Researcher: The target is a HicA family toxin of a type II toxin-antitoxin system, from Betaproteobacteria.

Target sequence: MSKKDKLLLRLIGPPAPKDFPWSDLLTVMGHCGFVHRCSGGSHFTFEHHSGFRFTVSRTHPGGILKAYQVRDVLEALTMVGALNGEERNG

Starting nanobody, numbered sequentially along the chain: EVQLVESGGGLVQAGGSLRLSCAASGSTLSSYANRWYRQAPGKQRELVASIYGDGSIGYVDSVKGRFTISRDNAENTLYLQMNSLKPEDTAVYYCWDSPGDNPEIEYWGQGTQVTVSS

Predicted complex (target, then binder):
Amino acid sequence: MSKKDKLLLRLIGPPAPKDFPWSDLLTVMGHCGFVHRCSGGSHFTFEHHSGFRFTVSRTHPGGILKAYQVRDVLEALTMVGALNGEERNG
Amino acid sequence: EVQLVESGGGLVQAGGSLRLSCAASGSTLSSYANRWYRQAPGKQRELVASIYGDGSIGYVDSVKGRFTISRDNAENTLYLQMNSLKPEDTAVYYCWDSPGDNPEIEYWGQGTQVTVSS
Repeated sequence: MSKKDKLLLRLIGPPAPKDFPWSDLLTVMGHCGFVHRCSGGSHFTFEHHSGFRFTVSRTHPGGILKAYQVRDVLEALTMVGALNGEERNG
Repeated sequence: EVQLVESGGGLVQAGGSLRLSCAASGSTLSSYANRWYRQAPGKQRELVASIYGDGSIGYVDSVKGRFTISRDNAENTLYLQMNSLKPEDTAVYYCWDSPGDNPEIEYWGQGTQVTVSS
């Protein structure tokens, strides 16, 4: 199991992570088919190759994802079908 | 403070169309995110469509090309246009709002029943 696969499993849980670093999010989202762009140093737009996109704001460098950010990332992964694989546990 | 009231549900034959509305009061619909969810009998509530403050829109694969989410800021109303309805679209549809000034907060409507007969 790759580092990227382990990060994805940790992100999706259950339980939802309380200590998931921003840098690991960037790794996981790239693994799941998103590219990101940053404006203003803190606003990241993630765009999936299907055309779906959403925005998440980094609170500070090296920060930990807040609960609503985890919620929204998981919804985005669901929308693009990244959580429908064999590794997803409900 | 914020109240979301869905309308437009009903009984429709397969292949038909419905337009759901979600009127918001007590606050402006979000600069962060608005969504439609649905919950079929015996199933978990599932995301159907999202619209974000930057205009980005997403749909679950099962409704792509058939459903359209939109928001009218002047009327403070979220819409879901549902075309080519199938019996598997039968569910209670819920409006959802997360405000930009406190995204931890989630507001839910009471739901509107959509029943698609074969």

Modeller: All the structures and outcomes here are computed predictions of the binding interface, not measurements.

Researcher: The first trial changes the binder's tyrosine 52 to threonine, in CDR2. The tyrosine rests against the target's Phe54. What happens?

Modeller: The predicted effect is negative, and the variant has no reliable placement on the target. Threonine is probably too short to cover the aromatic surface that the ring reaches.

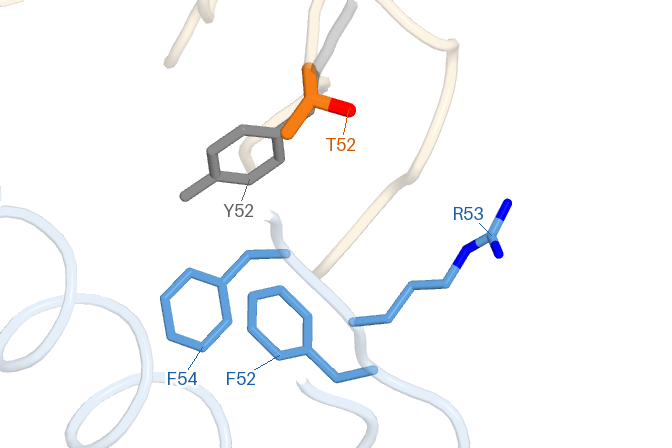
Tyrosine 52 to threonine near the target's Phe52, Arg53 and Phe54, with the old side chain gray, the new one orange and target residues blue. In every panel, a dashed line is a polar contact in that particular model; the text follows the consensus of the predictions, so the two can differ.

Researcher: What about glycine 58 to phenylalanine, also in CDR2? The glycine just grazes the target's Phe52 and Met79.

Modeller: It scores below the starting design, and its position is uncertain. Those neighbours are hydrophobic, but there may be no room for a ring between them and the binder.

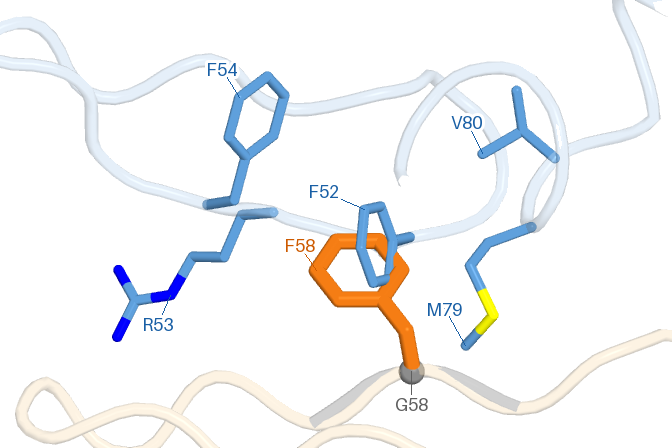
Glycine 58 to phenylalanine, with the target's Phe52, Phe54 and Met79.

Researcher: In CDR1, Tyr32 lies against the target's Asp72 and hydrogen bonds to it. How does tyrosine 32 to methionine fare?

Modeller: Predicted affinity is lower, with no dependable pose. Methionine has no hydroxyl to offer the carboxylate, which may explain the loss.

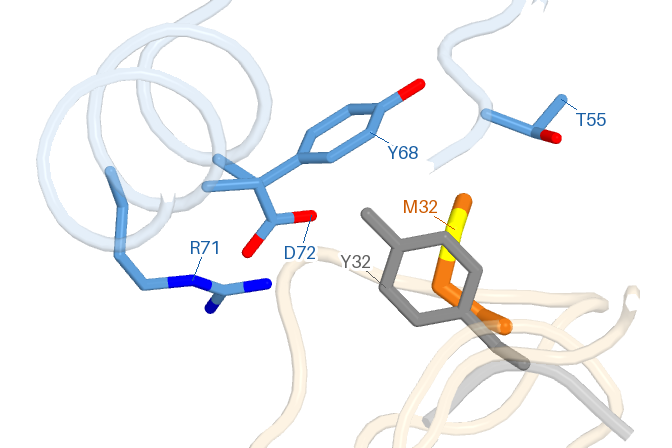
Tyrosine 32 to methionine, with the target's Tyr68, Arg71 and Asp72.

Researcher: Next is arginine 35 to methionine. This CDR1 arginine forms a salt bridge with the target's Asp72 and touches Glu75, while sitting near the like charge of Arg71.

Modeller: The variant scores below the start and cannot be placed with confidence. A positive charge facing two acids is probably worth more than relief from the nearby repulsion.

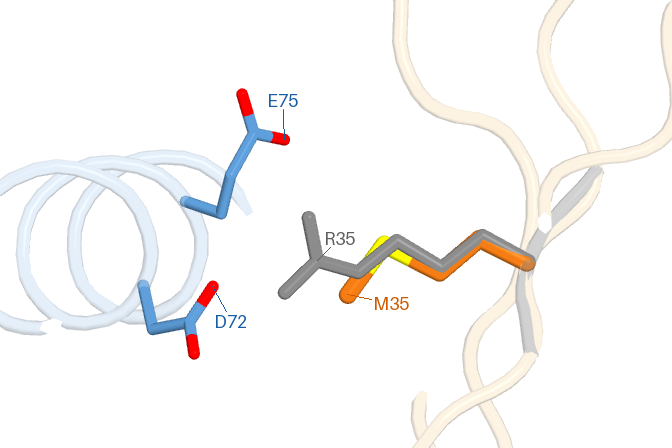
Arginine 35 to methionine, with the target's Asp72 and Glu75.

Researcher: And glycine 58 to alanine, at the same light contact with the target's Phe52 and Met79?

Modeller: The predicted effect is negative, and the pose is unclear. Since even a methyl group costs something, the site may be very tight, or the backbone may need glycine's flexibility.

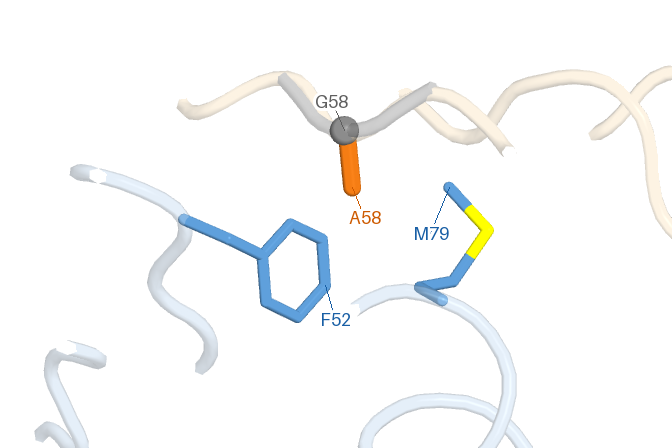
Glycine 58 to alanine, with the target's Phe52 and Met79.

Researcher: This trial combines arginine 35 to histidine with glycine 58 to tyrosine. The arginine pairs with the target's Asp72, and the glycine skims Phe52 and Met79.

Modeller: Together they score below the start, without a trustworthy complex. Histidine is shorter and mostly neutral, and tyrosine adds bulk, so either could be responsible.

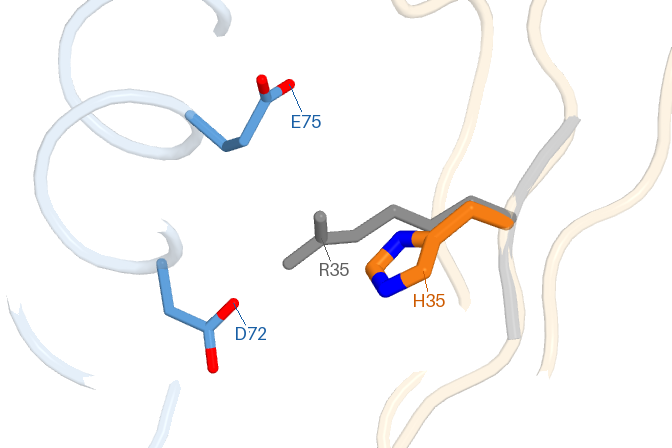
Arginine 35 to histidine, with the target's Asp72 and Glu75.

Researcher: What if serine 56 to tryptophan accompanies glycine 58 to tyrosine? Ser56, in CDR2, touches the target's Arg53 and hydrogen bonds to its backbone, while Gly58 lies near Phe52 and Met79.

Modeller: Predicted affinity is lower, and no clear arrangement emerges. Two large rings may crowd the target's strand, though their effects cannot be separated.

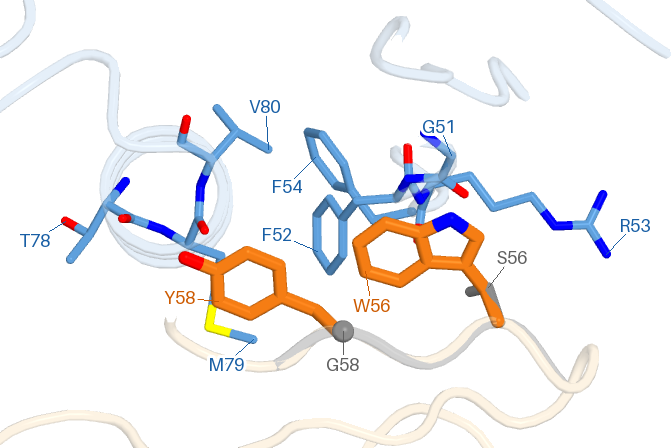
Serine 56 to tryptophan and glycine 58 to tyrosine, with the target's Phe52, Arg53, Phe54 and Met79.

Researcher: Gly100, in CDR3, has no consistent contact with the target. What does glycine 100 to aspartate do?

Modeller: It scores below the start, with the placement in doubt. Contacts don't explain this, although the loop's shape might depend on glycine.

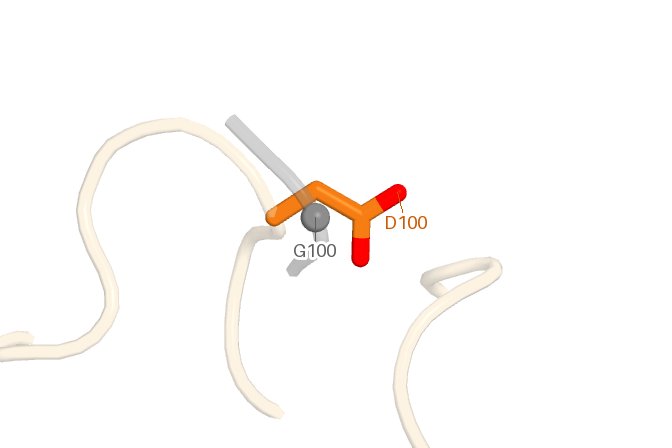
Glycine 100 to aspartate, with no target residue close enough to be drawn.

Researcher: Also in CDR3, Pro103 leans on the target's Tyr68, and its backbone hydrogen bonds to Arg71. How about proline 103 to tyrosine?

Modeller: The predicted effect is negative, and the pose is unreliable. A broad, rigid ring may fit poorly beside Tyr68.

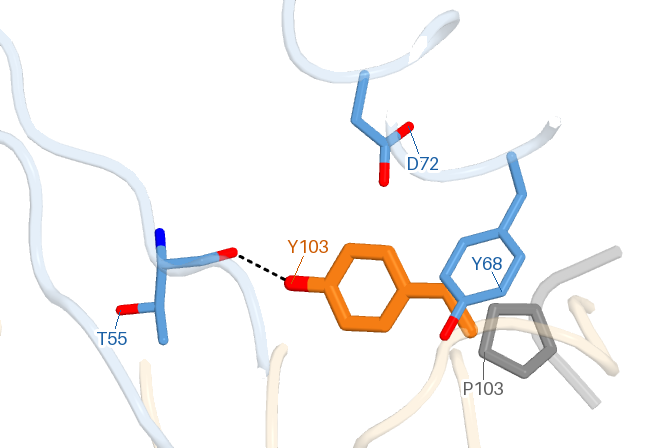
Proline 103 to tyrosine, with the target's Thr55, Tyr68 and Asp72.

Researcher: Back at the binder's Tyr52, which rests against the target's Phe54, what comes of tyrosine 52 to phenylalanine?

Modeller: Predicted affinity is much higher, and this becomes the current lead. The new ring nestles among the target's Phe52, Phe54, Glu75, Ala76 and Met79, a largely hydrophobic pocket between strand and helix. Burying a hydroxyl is costly without a hydrogen bond partner, so removing it probably lets the ring settle in, with the bulk that threonine lacks.

Elsewhere, the binder's Arg35 gains a salt bridge with Glu75, its framework Leu47 reaches Thr78, and its Asp54 hydrogen bonds to the backbone of Thr55.

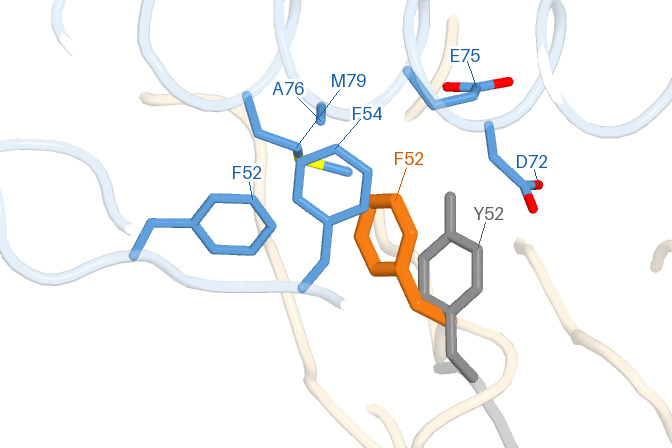
Tyrosine 52 to phenylalanine, with the target's Phe52, Phe54, Glu75, Ala76 and Met79.

Researcher: On that lead, the next trial pairs glycine 58 to valine with glutamate 106 to isoleucine. Gly58 brushes the target's Phe52 and Met79, and Glu106, in CDR3, lies along Arg71 in a salt bridge.

Modeller: The pair scores far below the current lead and has no credible pose. It removes a charge pair and adds a branched side chain in place of glycine, and either may hurt.

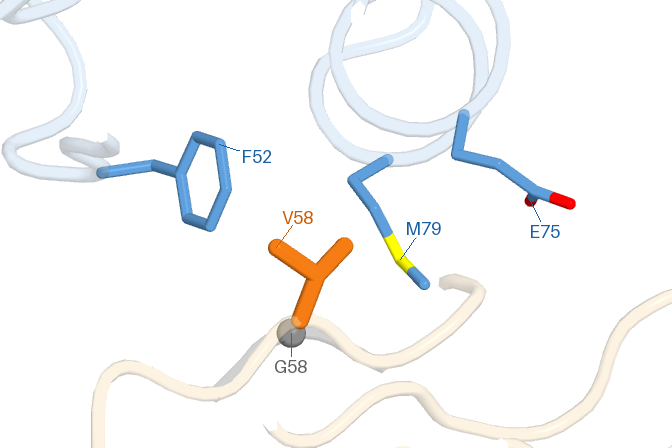
Glycine 58 to valine, with the target's Phe52, Glu75 and Met79.

Researcher: What about isoleucine 57 to threonine with proline 103 to lysine? Ile57, in CDR2, only grazes the target's Phe52, while Pro103 contacts Tyr68 and bonds through its backbone to Arg71.

Modeller: The predicted effect is strongly negative, and the binder's position is unresolved. This trial alone cannot say which mutation is responsible.

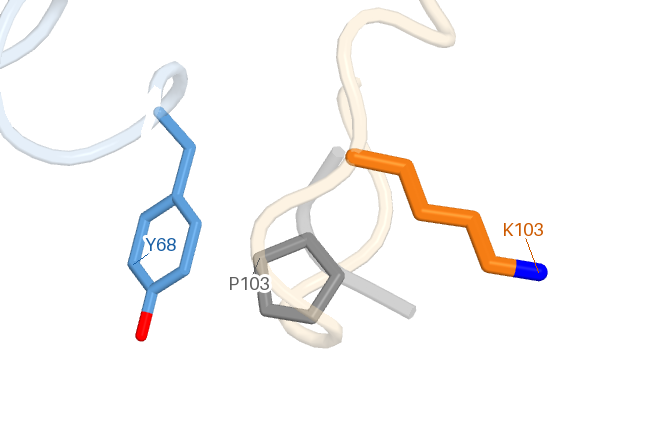
Proline 103 to lysine, with the target's Tyr68.

Researcher: Two CDR2 mutations come together here, serine 50 to arginine and tyrosine 59 to phenylalanine. Ser50 lightly touches the target's Glu75 and Met79, and Tyr59 skims Met79.

Modeller: Predicted affinity is much lower, with no convincing pose. Arginine might be too large here despite the nearby acid, but the lost tyrosine hydroxyl could also matter.

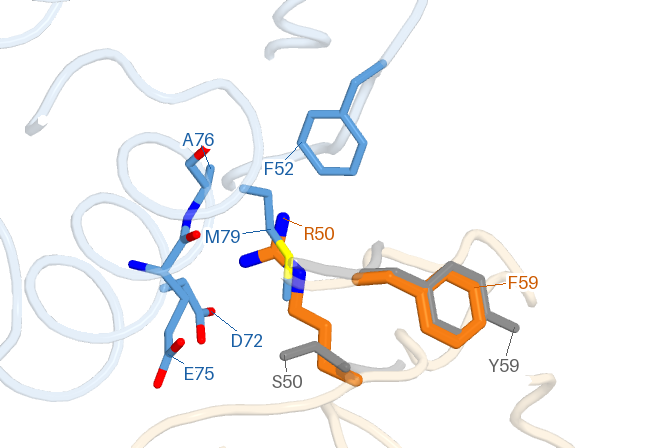
Serine 50 to arginine and tyrosine 59 to phenylalanine, with the target's Phe52, Glu75 and Met79.

Researcher: And serine 56 to phenylalanine with glycine 58 to alanine? In the current lead, Ser56 bonds to the backbone of the target's Arg53 and touches Phe54, while Gly58 brushes Phe52 and Met79.

Modeller: This scores far below the current lead and cannot be reliably positioned. Alanine at 58 is already unfavorable alone in the starting design, so the ring at 56 need not be the cause.

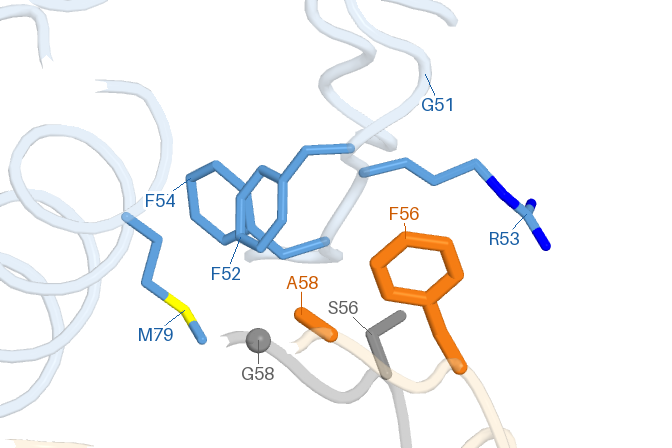
Serine 56 to phenylalanine and glycine 58 to alanine, with the target's Phe52, Arg53, Phe54 and Met79.

Researcher: What does proline 103 to lysine do by itself, where the proline meets the target's Tyr68 and Arg71?

Modeller: The predicted effect is positive, so it joins Phe52 in the current lead. Lys103 keeps both the contact with Tyr68 and the backbone hydrogen bond to Arg71, so the contacts don't explain the gain. A slender, flexible chain may suit the surface of Tyr68 better than proline or tyrosine. The result also points to threonine 57 as the problem in the earlier pair.

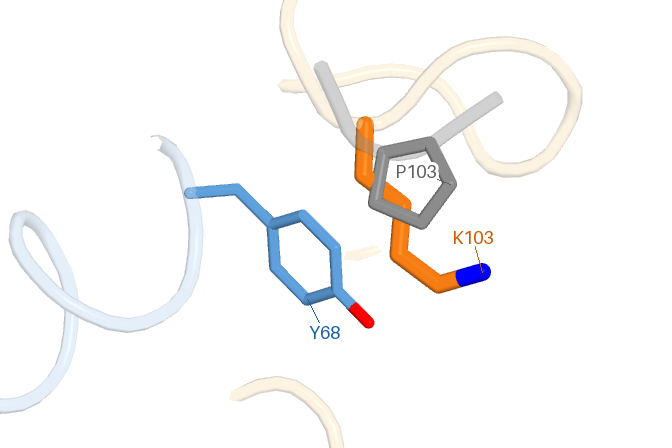
Proline 103 to lysine, with the target's Tyr68.

Researcher: Next come serine 50 to glycine and serine 56 to glutamate. Ser50 now only grazes the target's Met79, and Ser56 touches Phe54 and bonds to the backbone of Arg53.

Modeller: The pair scores above the current lead, and both are carried forward. Glu56 lies along the target's Arg53 and forms a salt bridge with it, in place of the serine's backbone bond. Gly50 makes faint contact with Glu75 and Met79. The binder's Arg35 gains a hydrogen bond to the backbone of Arg71, while its Leu47 loses contact with Glu75. The new charge pair is a plausible reason, but neither mutation appears alone, so the credit stays with the pair.

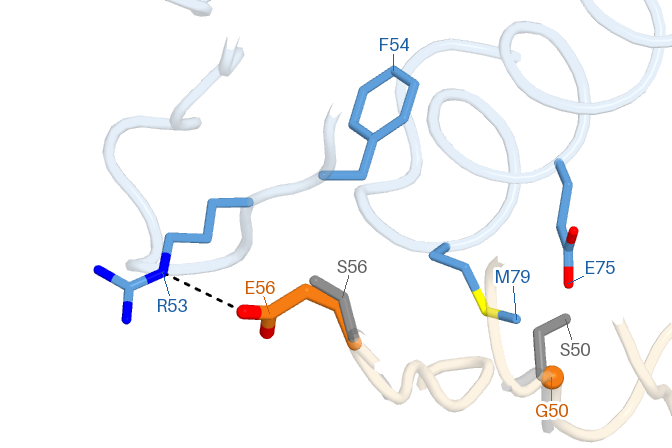
Serine 56 to glutamate and serine 50 to glycine, with the target's Arg53, Phe54, Glu75 and Met79.

Researcher: Ser98, in CDR3, hydrogen bonds to the target's Arg71. How does serine 98 to valine compare?

Modeller: Predicted affinity is far lower. Valine cannot make that bond and hardly reaches Arg71. The binder's Arg35 also loses its contacts with Arg71 and gains a salt bridge with Asp72, while the framework's Tyr37 and Leu47 pick up contacts with Glu75. Those gains don't compensate, which suggests that the small hydroxyl helps organize the interface around Arg71.

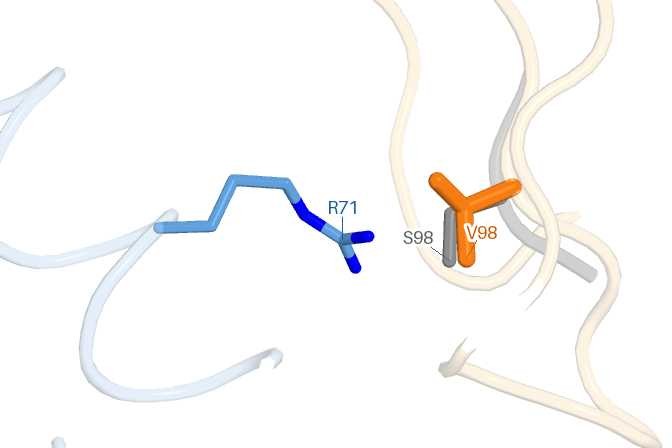
Serine 98 to valine, with the target's Arg71.

Researcher: What about glutamate 104 to aspartate? This CDR3 glutamate sits against the target's Ala67 and Tyr68 and hydrogen bonds to the backbone of Tyr68.

Modeller: The predicted effect is strongly negative, with no dependable placement. The charge is unchanged, so reach probably matters: one carbon shorter, the side chain may miss the backbone at the start of that helix.

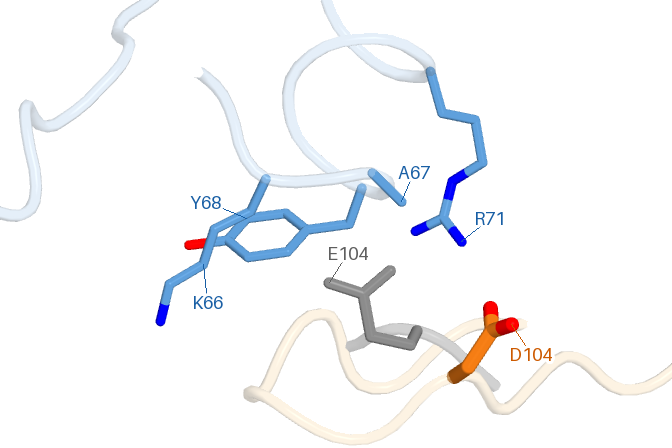
Glutamate 104 to aspartate, with the target's Lys66, Ala67, Tyr68 and Arg71.

Researcher: And glycine 53 to serine, in CDR2, where the glycine has no regular contact with the target?

Modeller: It scores far below the current lead, and the pose is uncertain. No lost contact accounts for that. Glycine may allow a turn that positions its neighbours in the binder, Phe52 and Asp54.

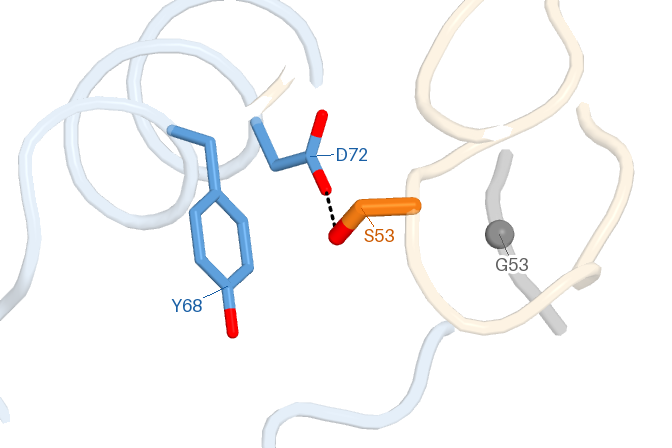
Glycine 53 to serine, with the target's Tyr68 and Asp72.

Researcher: Which design is best overall?

Modeller: The one combining serine 50 to glycine, tyrosine 52 to phenylalanine, serine 56 to glutamate and proline 103 to lysine. It scores far above the start, though its predicted interface is only moderately confident.

Its sequence is: EVQLVESGGGLVQAGGSLRLSCAASGSTLSSYANRWYRQAPGKQRELVAGIFGDGEIGYVDSVKGRFTISRDNAENTLYLQMNSLKPEDTAVYYCWDSPGDNKEIEYWGQGTQVTVSS

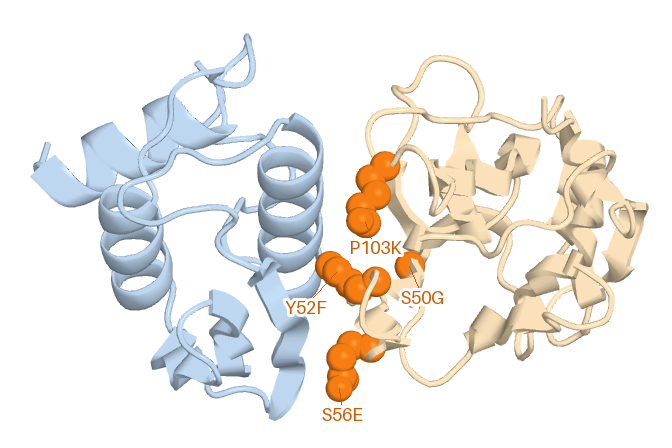
The final complex, with the target pale blue, the binder pale orange and the side chains that differ from the start as orange spheres.

Researcher: What does this target want from a binder?

Modeller: The predictions favor a nonpolar aromatic ring at binder position 52, filling the pocket lined by the target's Phe52, Phe54, Ala76 and Met79, with the binder's Leu47 covering Thr78 and Met79 nearby.

Around that, they favor matched polar partners. The target's Arg71 is held by the binder's Ser98 hydroxyl, Glu106 carboxylate, Trp96 ring and the backbone at 103. The acidic Asp72 and Glu75 are met by the binder's Tyr32 and Arg35. The target's Tyr68 suits lysine at 103 and the full reach of glutamate at 104. Along the target's strand, the binder's Asp54 bonds to Thr55 and Glu56 pairs with Arg53, the latter favored together with glycine at 50.

The predictions argue against shrinking the ring at 52, replacing the polar partners at 32, 35 and 98 with hydrophobic residues, shortening Glu104, or putting tyrosine at 103 or threonine at 57. They also favor keeping the binder's glycines at 53, 58 and 100, where every replacement tried scores lower even though these residues have little or no contact with the target.